Antibody Fv variants against a BolA family protein

The target was a BolA family transcriptional regulator from Candidatus Woesearchaeota, possibly a single domain of it. The site combined a helix and its preceding loop with a neighbouring strand, offering both side chains to pack against and backbone to pair with.

Target sequence: MMELFEKIKTKIESTLCDSFVEVRNERSQHVGHSAGGAHVGIKVIYEGFKDKTIVEQHQMIYRILKDEMKTEIHSLQIETKVN

Starting Fv: VH: DVQLQESGPSLVKPSQTLSLTCSVTGDSMGNDFWSWIRKFPGNRLEYMGYVFLEGVYNYNPSLKSRISITRDTSKNQYYLDLNSVTTEDTATYYCANLKNPYWGQGTLVTVSA VL: DIVLTQSPATLSVTPGNSVSLSCRASQSVSNLLHWYQQKSHESPRLLIKYASTRESGIPSRFRGRGRGTRFRLSINSVETEDFGMYFCQQESQSPVTFGGGTKLEIK

Predicted complex (target, then binder):
């Protein structure tokens, strides 16, 4: 869990230079535990999102994390800001 | 030609879950921003959120604890669930894809005892 | 959230005259502002995207301009089919937000 969150944060920050990334556990519900992946929320603040639509901003993040989405991330919620 | 069509109940009681379906015709749903938007009495519009692919979504923070948007690619449909509704959730609900854009015709949902 | 403030709330106009509608953003949205028209019992219809680009099929009497925090929609020689609601919408930062609308009505 901590290792995955640091991996996600590092991967985004290394791709989007000078971004600020916050990664959080988005615990789904009370029922049981996920054995197959993590429920991840992320917030990315990045000046490079200026002049990009929200769709483009979120697609940039999805592309960075596509491998992690296959196995390690069960669900993903993204928030983006310019500043 | 892509068309979106909302379906579901027009009347929901307070504290219940409002559940709507958007049926997409004219093309298969890809990984895209399949959204729900609502218009309140008095013409205020609120973007509720999207589902991108199964398990990948974004919700308006004002609705985070109450909203779920999901999709079923095999049925070419996506869904809205809004929990614990009050009369303030009375609105016309639209499914939409803002990239093109495509809008459904809208469905009025009244929350009343 | 980015607040979009539209003014005036209501515009009364005689067909043939021209009008200008205002949309102000609480912070810069660059050119990522779109204009919609909505008539009674219809879905919103995109008129202008990216502040100034008319959507396909939109008459040339509709014209958008602006960047940053101030935007205008102009309608030259208003026609009877133009009466209805007009909304601005920003797509610069999440969540997507809409303005409160301007009602264009016959004088």
């Amino acid at each position: 869990m901590m290792e995955l969150f640091e991996k996600i944060k590092t991967k985004i920050e290394s791709t989007l230079c000078d971004s600020f990334v916050e990664v959080r556990n988005e615990r789904s519900q009370h029922v049981g535990h996920s054995a197959g992946g993590a429920h991840v929320g992320i917030k990315v603040i990045y000046e490079g999102f200026k002049d990009k639509t929200i769709v483009e901003q979120h697609q940039m993040i999805y592309r960075i994390l596509k491998d992690e989405m296959k196995t390690e991330i069960h669900s993903l919620q993204i928030e983006t800001k310019v500043n | 030609d892509v068309q979106l069509q909302e379906s579901g109940p027009s009347l929901v009681k307070p504290s219940q879950t409002l559940s709507l379906t958007c049926s997409v015709t004219g093309d298969s749903m890809g990984n895209d921003f399949w959204s729900w938007i609502r218009k309140f009495p008095g013409n205020r519009l609120e973007y509720m959120g999207y589902v991108f692919l199964e398990g990948v979504y974004n919700y308006n923070p004002s609705l985070k604890s109450r909203i779920s948007i999901t999709r079923d690619t095999s049925k070419n449909q996506y869904y809205l669930d809004l929990n614990s509704v009050t009369t303030e959730d009375t609105a016309t609900y639209y499914c939409a894809n803002l990239k093109n854009p495509y809008w459904g015709q809208g469905t009025l949902v009244t929350v009343s005892a | 959230d980015i607040v979009l403030t539209q003014s005036p709330a209501t515009l009364s106009v005689t067909p043939g005259n021209s009008v200008s509608l205002s949309c102000r953003a609480s912070q810069s949205v660059s050119n990522l502002l779109h204009w919609y028209q909505q008539k009674s019992h219809e879905s919103p219809r995109l008129l202008i995207k990216y502040a100034s680009t008319r959507e396909s099929g939109i008459p040339s009497r509709f014209r958008g301009r602006g960047r940053g925090t101030r935007f205008r929609l102009s309608i030259n020689s208003v026609e009877t089919e133009d009466f209805g609601m007009y909304f601005c919408q920003q797509e610069s930062q999440s969540p997507v937000t809409f303005g409160g609308g301007t009602k264009l009505e016959i004088k």

All structures and binding effects described here were computed, not measured. Binder residues carry H: or L: for the heavy or light chain, and target residues have no prefix. Numbering is sequential along each chain rather than following an antibody scheme.

In the starting model, CDR-H1 and CDR-H2 met the helix around H58 and Y62, and CDR-H2 also lay along the strand at L76–I78. The light chain covered D51–I54 and reached K81 and V82. Each variant was built on and compared with the template, the best design up to that point.

1. Variant H:Y57G+L:S94T was predicted to be affinity-enhancing. H:G57 gave up the tyrosine's contact with Q77 but extended its backbone hydrogen bonding from L76 to I78, while H:N58 and H:Y59 gained bonds to Q77. In CDR-L3, L:T94 stayed against I54 and added bonds to the T80 backbone. Both changes suggested fuller pairing with the target strand, though their shares could not be separated. This variant became the template.

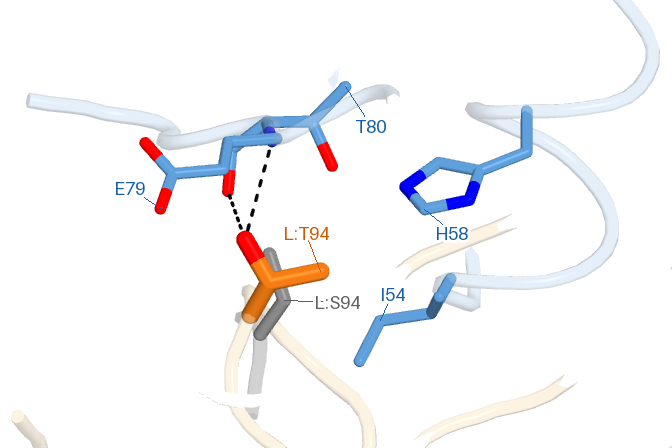
L:S94T near I54, H58, E79 and T80, with the old side chain gray, the new one orange and target residues blue, as in all close-ups. In every panel, a dashed line is a polar contact in that particular model; the discussion ignores those that don't recur across predictions.

2. Once H:G55N+L:Q93D was introduced, the binder was predicted to hold the target more loosely. H:N55 bonded to the H74 backbone but lost the glycine's pairing with L76, and H:G57 let go of I78. The shorter, acidic L:D93 still touched K81, but formed no salt bridge and lost the bond to the V82 backbone. Weaker strand pairing was a plausible cause, and the template was retained.

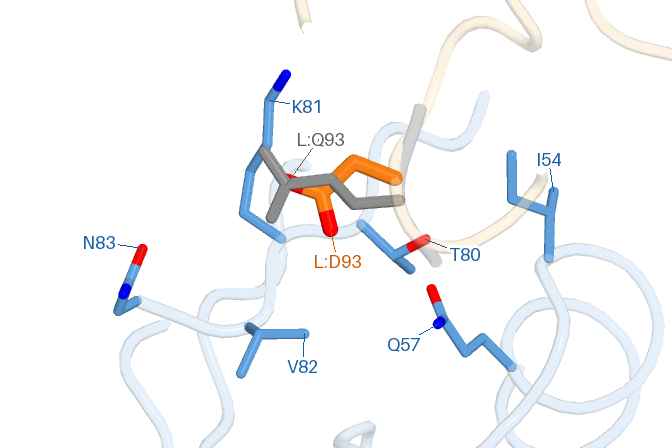
L:Q93D beside target Q57, T80, K81 and V82.

3. If L:L32Q+L:E91N were made, binding would probably be severely compromised. L:Q32 in CDR-L1 kept the leucine's contacts with D51–T53 and added backbone-directed hydrogen bonds, while L:N91 in CDR-L3 reproduced the glutamate's contacts with T53 and I54. These local contacts did not explain the large drop. Losses elsewhere, between H:G57 and I78 and between H:L98 and V55, hinted at a shifted fit. Neither substitution was kept.

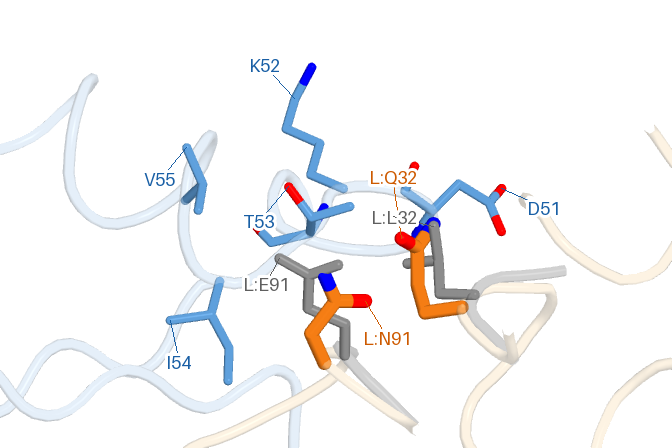
L:L32Q+L:E91N against the target segment D51–V55.

4. With H:G57Y+L:Q93N introduced, predicted affinity fell. The restored tyrosine touched S75 and Q77 and hydrogen-bonded to S75, but its backbone paired only with L76, leaving I78. L:N93 kept the glutamine's contacts with K81 and V82. The new side-chain contacts apparently did not make up for the shorter pairing, and the template stood.

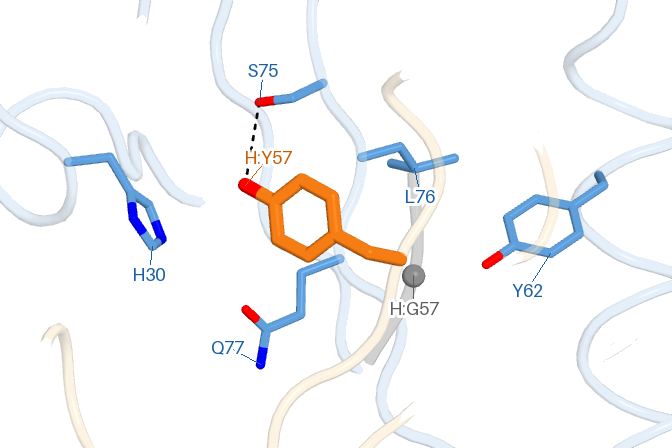
H:G57Y near target Y62, S75, L76 and Q77.

5. The binder with H:G55N+H:G57Y was expected to bind more avidly than the template. This time H:N55 reached the H74 backbone and S75 while preserving the pairing with L76. H:Y57 rested against L76 and Q77 with its backbone bonded to both L76 and I78, and H:V56 moved from M69 to I78. Each substitution had appeared in a weaker variant with a different partner. Together they seemed to add side-chain contacts without sacrificing strand pairing, and both entered the template.

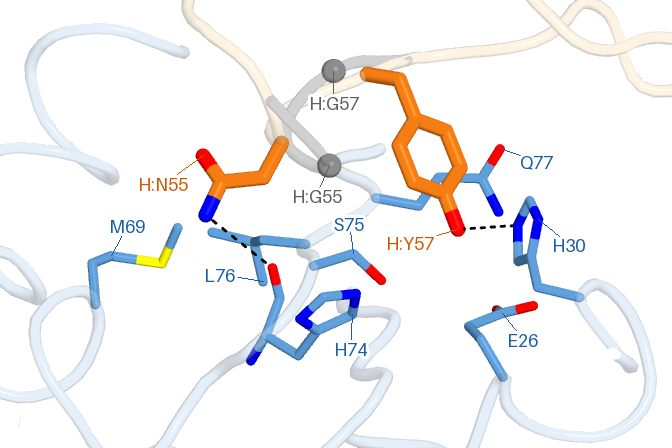
H:G55N+H:G57Y along target H74, S75, L76 and Q77.

6. Variant H:N55K+L:S30R was predicted to be strongly affinity-lowering. H:K55 kept the L76 pairing but turned from S75 toward the backbone of M69 and I73. L:R30 replaced the serine's hydrogen bond to D51 with a salt bridge, but sat close to the positive K50, and framework L:R67 lost its own bridge to D51. The arginine thus seemed to trade one bridge for another while adding repulsion. CDR-H3 also lost contact with V55, and the pair was dropped.

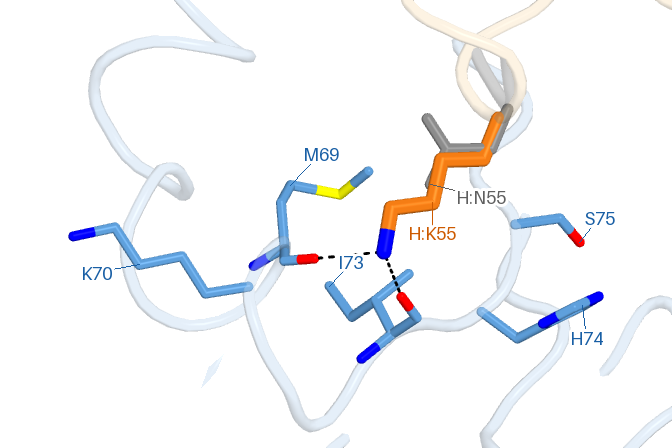
H:N55K near target M69, I73, H74 and S75.

7. Once L:E91S+L:T94S was in place, the modelled binder held the target more loosely. Both serines lost their packing against I54, although L:S91 kept its backbone bond to that residue. L:S94 also lost the bonds to T80, and CDR-H3 again left V55. Shrinking both side chains probably left the hydrophobic I54 poorly covered, and the template was unchanged.

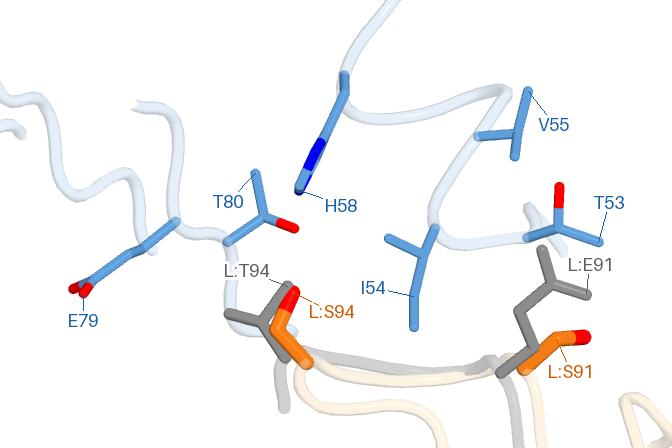
L:E91S+L:T94S around target T53, I54, H58 and T80.

8. If L:L32T+L:E91V were made, binding would probably be improved. L:T32 covered D51–T53 as leucine had, and L:S30 and L:N31 made new backbone-mediated bonds with D51. L:V91 kept the T53 contact and the backbone bond to I54. It no longer packed against I54, but H:Y50 now did. Valine may have helped by removing a charge from a tight spot where no salt bridge compensated for it, though the neutral asparagine and serine variants suggested that shape or the partner substitution mattered too. Both changes were carried forward.

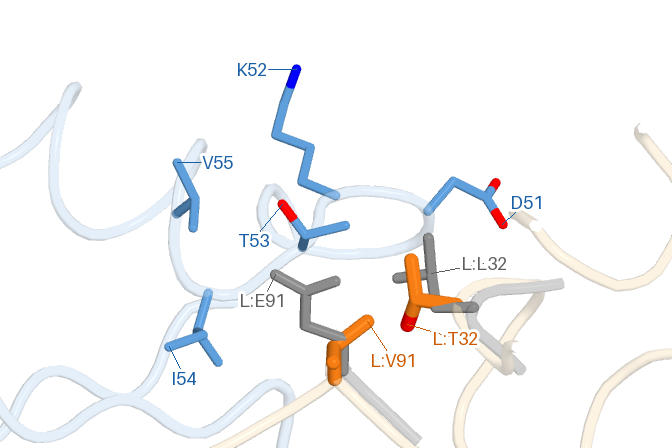
L:L32T+L:E91V facing target D51, K52, T53 and I54.

9. With H:F33Y+H:F52Y introduced, predicted affinity held roughly steady. H:Y33 remained against V55, H58 and Q59, H:Y52 remained against Y62, and both gained hydrogen bonds to Q59. Such bonds may only have repaid the cost of taking the hydroxyls out of water, and H:Y50 also lost its I54 contact. The template kept its phenylalanines.

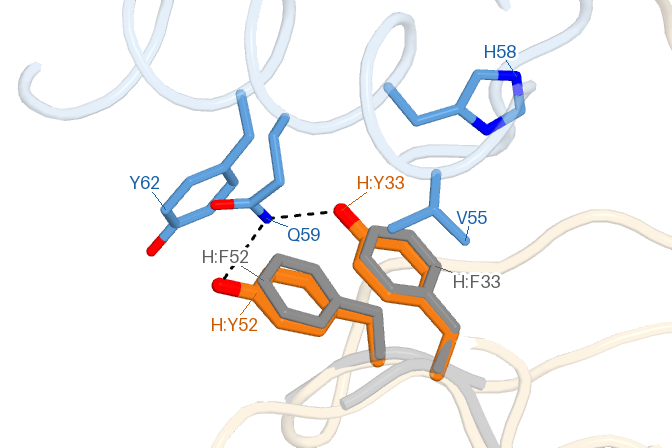
H:F33Y+H:F52Y against target V55, H58, Q59 and Y62.

10. The binder with H:V56K+H:Y57V was expected to bind less avidly than the template. H:K56 stayed beside Y62 but exchanged I78 for M69. H:V57 only grazed the target, without the tyrosine's backbone bonds, and H:N55 lost its pairing with L76. CDR-H2 appeared to have peeled off the strand, though either substitution could have been responsible. Neither was kept.

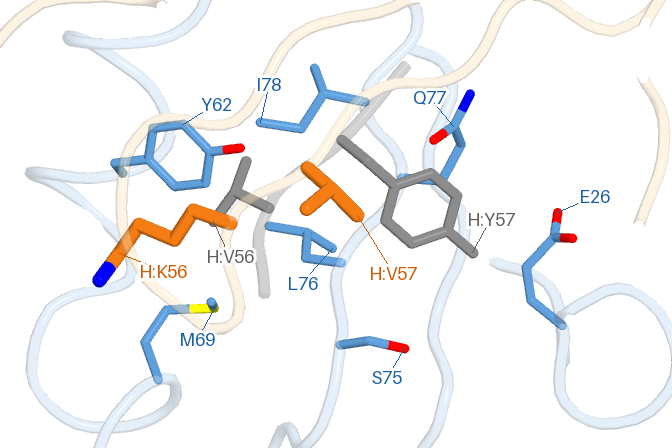
H:V56K+H:Y57V near target Y62, M69, L76, Q77 and I78.

11. Variant H:L98W+L:T94E was predicted to be affinity-lowering. H:W98 in CDR-H3 extended the leucine's reach from V55 to I54. L:E94 gained side-chain bonds to H58 and T80, but lost the backbone-to-backbone bond with T80 and brought its carboxylate near E79. H:F33 left H58 and H:Y50 left I54, so the larger residues may have displaced useful neighbours. The template was retained.

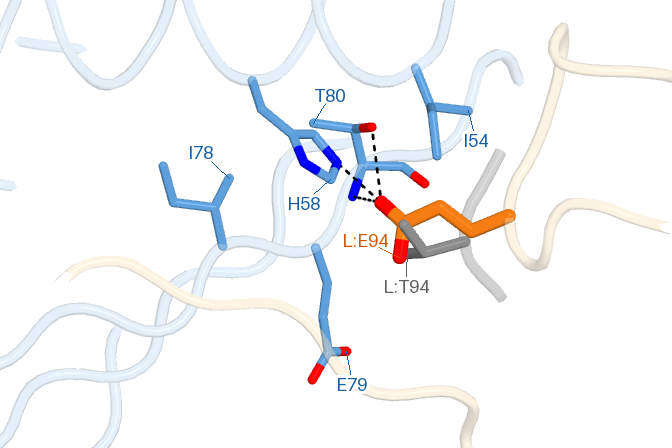
L:T94E among target I54, H58, E79 and T80.

12. Once H:Y50R+L:T94D was introduced, the binder was predicted to hold the target more loosely. H:R50 in CDR-H2 made only slight contact, forfeiting the tyrosine's packing against I54 and H58 and its bond to H58. L:D94 kept the T80 bonds but moved from I54 to the like-charged E79. Charged side chains seemed poor substitutes for the lost packing, and the pair was dropped.

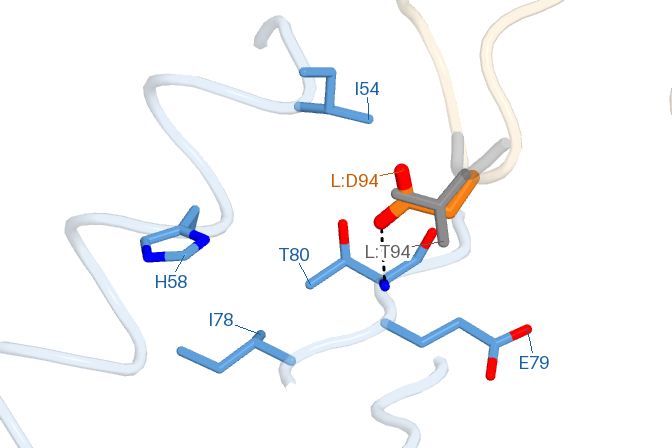
L:T94D near target I54, H58, E79 and T80.

13. If H:L53E+H:Y57T were made, binding would probably be about the same. H:E53 touched Y62 as leucine had. H:T57 lost the ring's packing against L76 and Q77 but preserved the backbone bonds to L76 and I78. This suggested that pairing mattered more than the ring, and that branching alone had not caused the earlier valine variant's loss. The template stood.

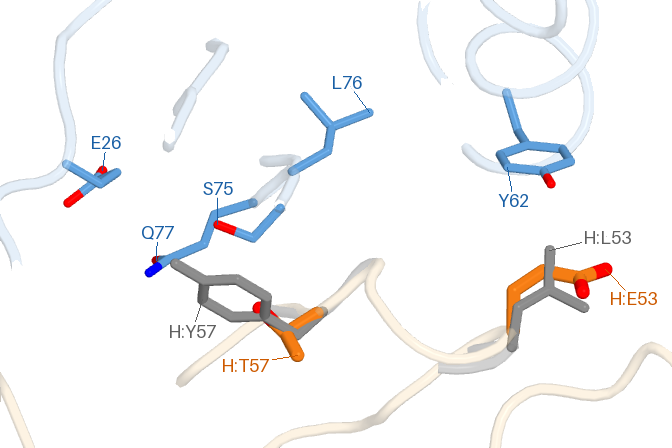
H:L53E+H:Y57T near target Y62, S75, L76 and Q77.

14. With H:Y50F+L:S92L introduced, predicted affinity fell sharply. H:F50 still touched H58 but, lacking the hydroxyl, could not bond to it, and it lost I54. L:L92 kept the serine's backbone bond to Q57 and reached V82, while L:Q93 left K81. The missing hydroxyl, the extra bulk in CDR-L3, or both could have been responsible. Neither change was kept.

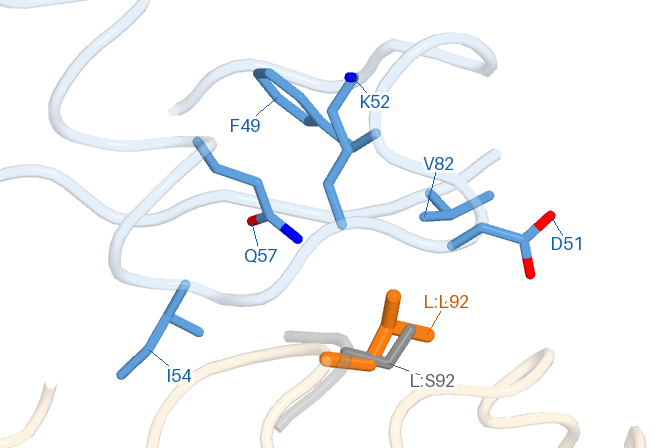
L:S92L near target K52, I54, Q57 and V82.

15. The binder with L:T32L+L:Q93S was expected to bind about as avidly as the template. L:L32 covered the same D51–T53 stretch as threonine, and L:S93 still touched K81. The backbone-mediated bonds from L:S30 and L:N31 to D51 gave way to a side-chain bond from L:S30. This hinted that L:V91 had mattered more than L:T32 in variant 8, although the accompanying serine prevented a clean test. The template was unchanged.

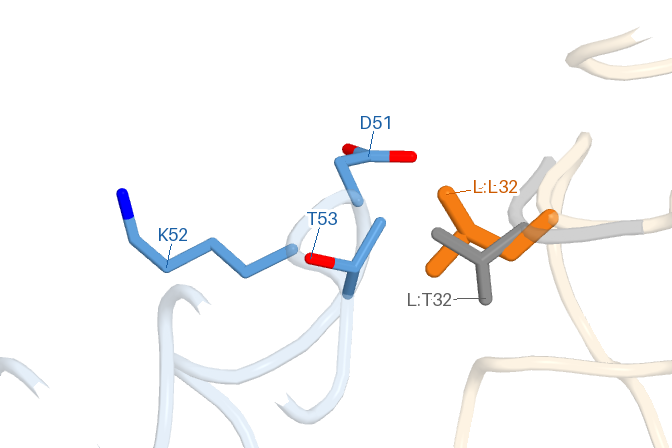
L:T32L over target D51, K52 and T53.

16. Variant H:F33G+L:S92D was predicted to be strongly affinity-lowering. Glycine removed the CDR-H1 ring that had covered V55, H58 and Q59, leaving only a faint contact with V55. L:D92 kept the backbone bond to Q57, but L:T94 lost its bonds to T80. A gap over the helix was the likeliest explanation, though the aspartate may have contributed. The pair was dropped.

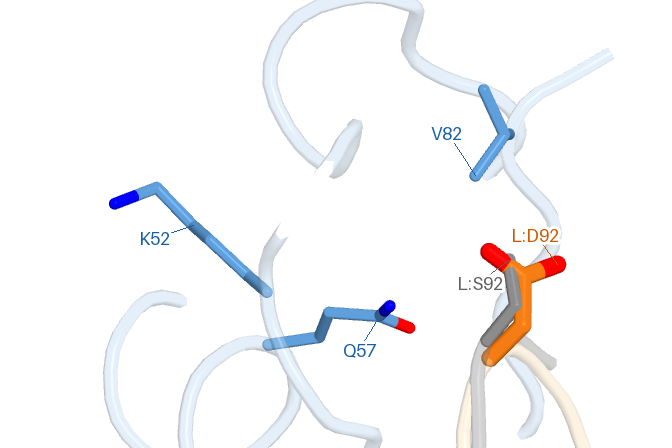
L:S92D near target K52, Q57 and V82.

The best design was variant 8, which carried H:G55N+L:L32T+L:E91V+L:S94T relative to the start, with H:Y57 restored. It was predicted to bind far better than the starting Fv, and its interface was modelled with confidence.

Final Fv: VH: DVQLQESGPSLVKPSQTLSLTCSVTGDSMGNDFWSWIRKFPGNRLEYMGYVFLENVYNYNPSLKSRISITRDTSKNQYYLDLNSVTTEDTATYYCANLKNPYWGQGTLVTVSA VL: DIVLTQSPATLSVTPGNSVSLSCRASQSVSNTLHWYQQKSHESPRLLIKYASTRESGIPSRFRGRGRGTRFRLSINSVETEDFGMYFCQQVSQTPVTFGGGTKLEIK

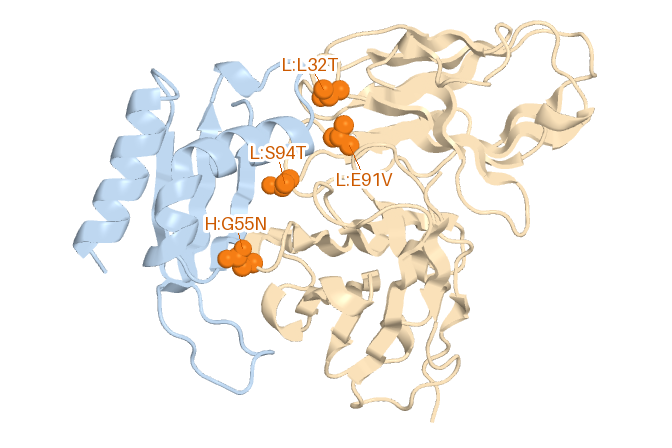
The final complex, with the target pale blue, the binder pale orange and side chains that differ from the start as orange spheres.

The predictions favored, most consistently, a binder that paired with the target strand: CDR-H2 at L76 and I78, and CDR-L3 at T80. H:N55 with H:Y57 suited this arrangement, and glycine or threonine at H:57 could also maintain it. On the helix, they favored aromatic cover from H:F33 and H:F52, with tyrosines tolerated, and H:Y50 hydrogen-bonded to H58. Around T53–V55 and I78, they favored compact, uncharged side chains, namely L:V91, L:T94, H:L98 and H:V56. L:32 accepted threonine or leucine, and L:R67 supplied a salt bridge to D51.

The changes to avoid were those that loosened the strand pairing, removed the H:33 ring or replaced H:Y50. Acids at L:94 near E79, arginine at L:30 near K50, lysine at H:55 or H:56, and leucine or aspartate at L:92 also appeared only in variants predicted to be weaker. Because substitutions came in pairs, these individual preferences remained inferences, and extra hydrogen bonds alone were an unreliable guide to predicted affinity.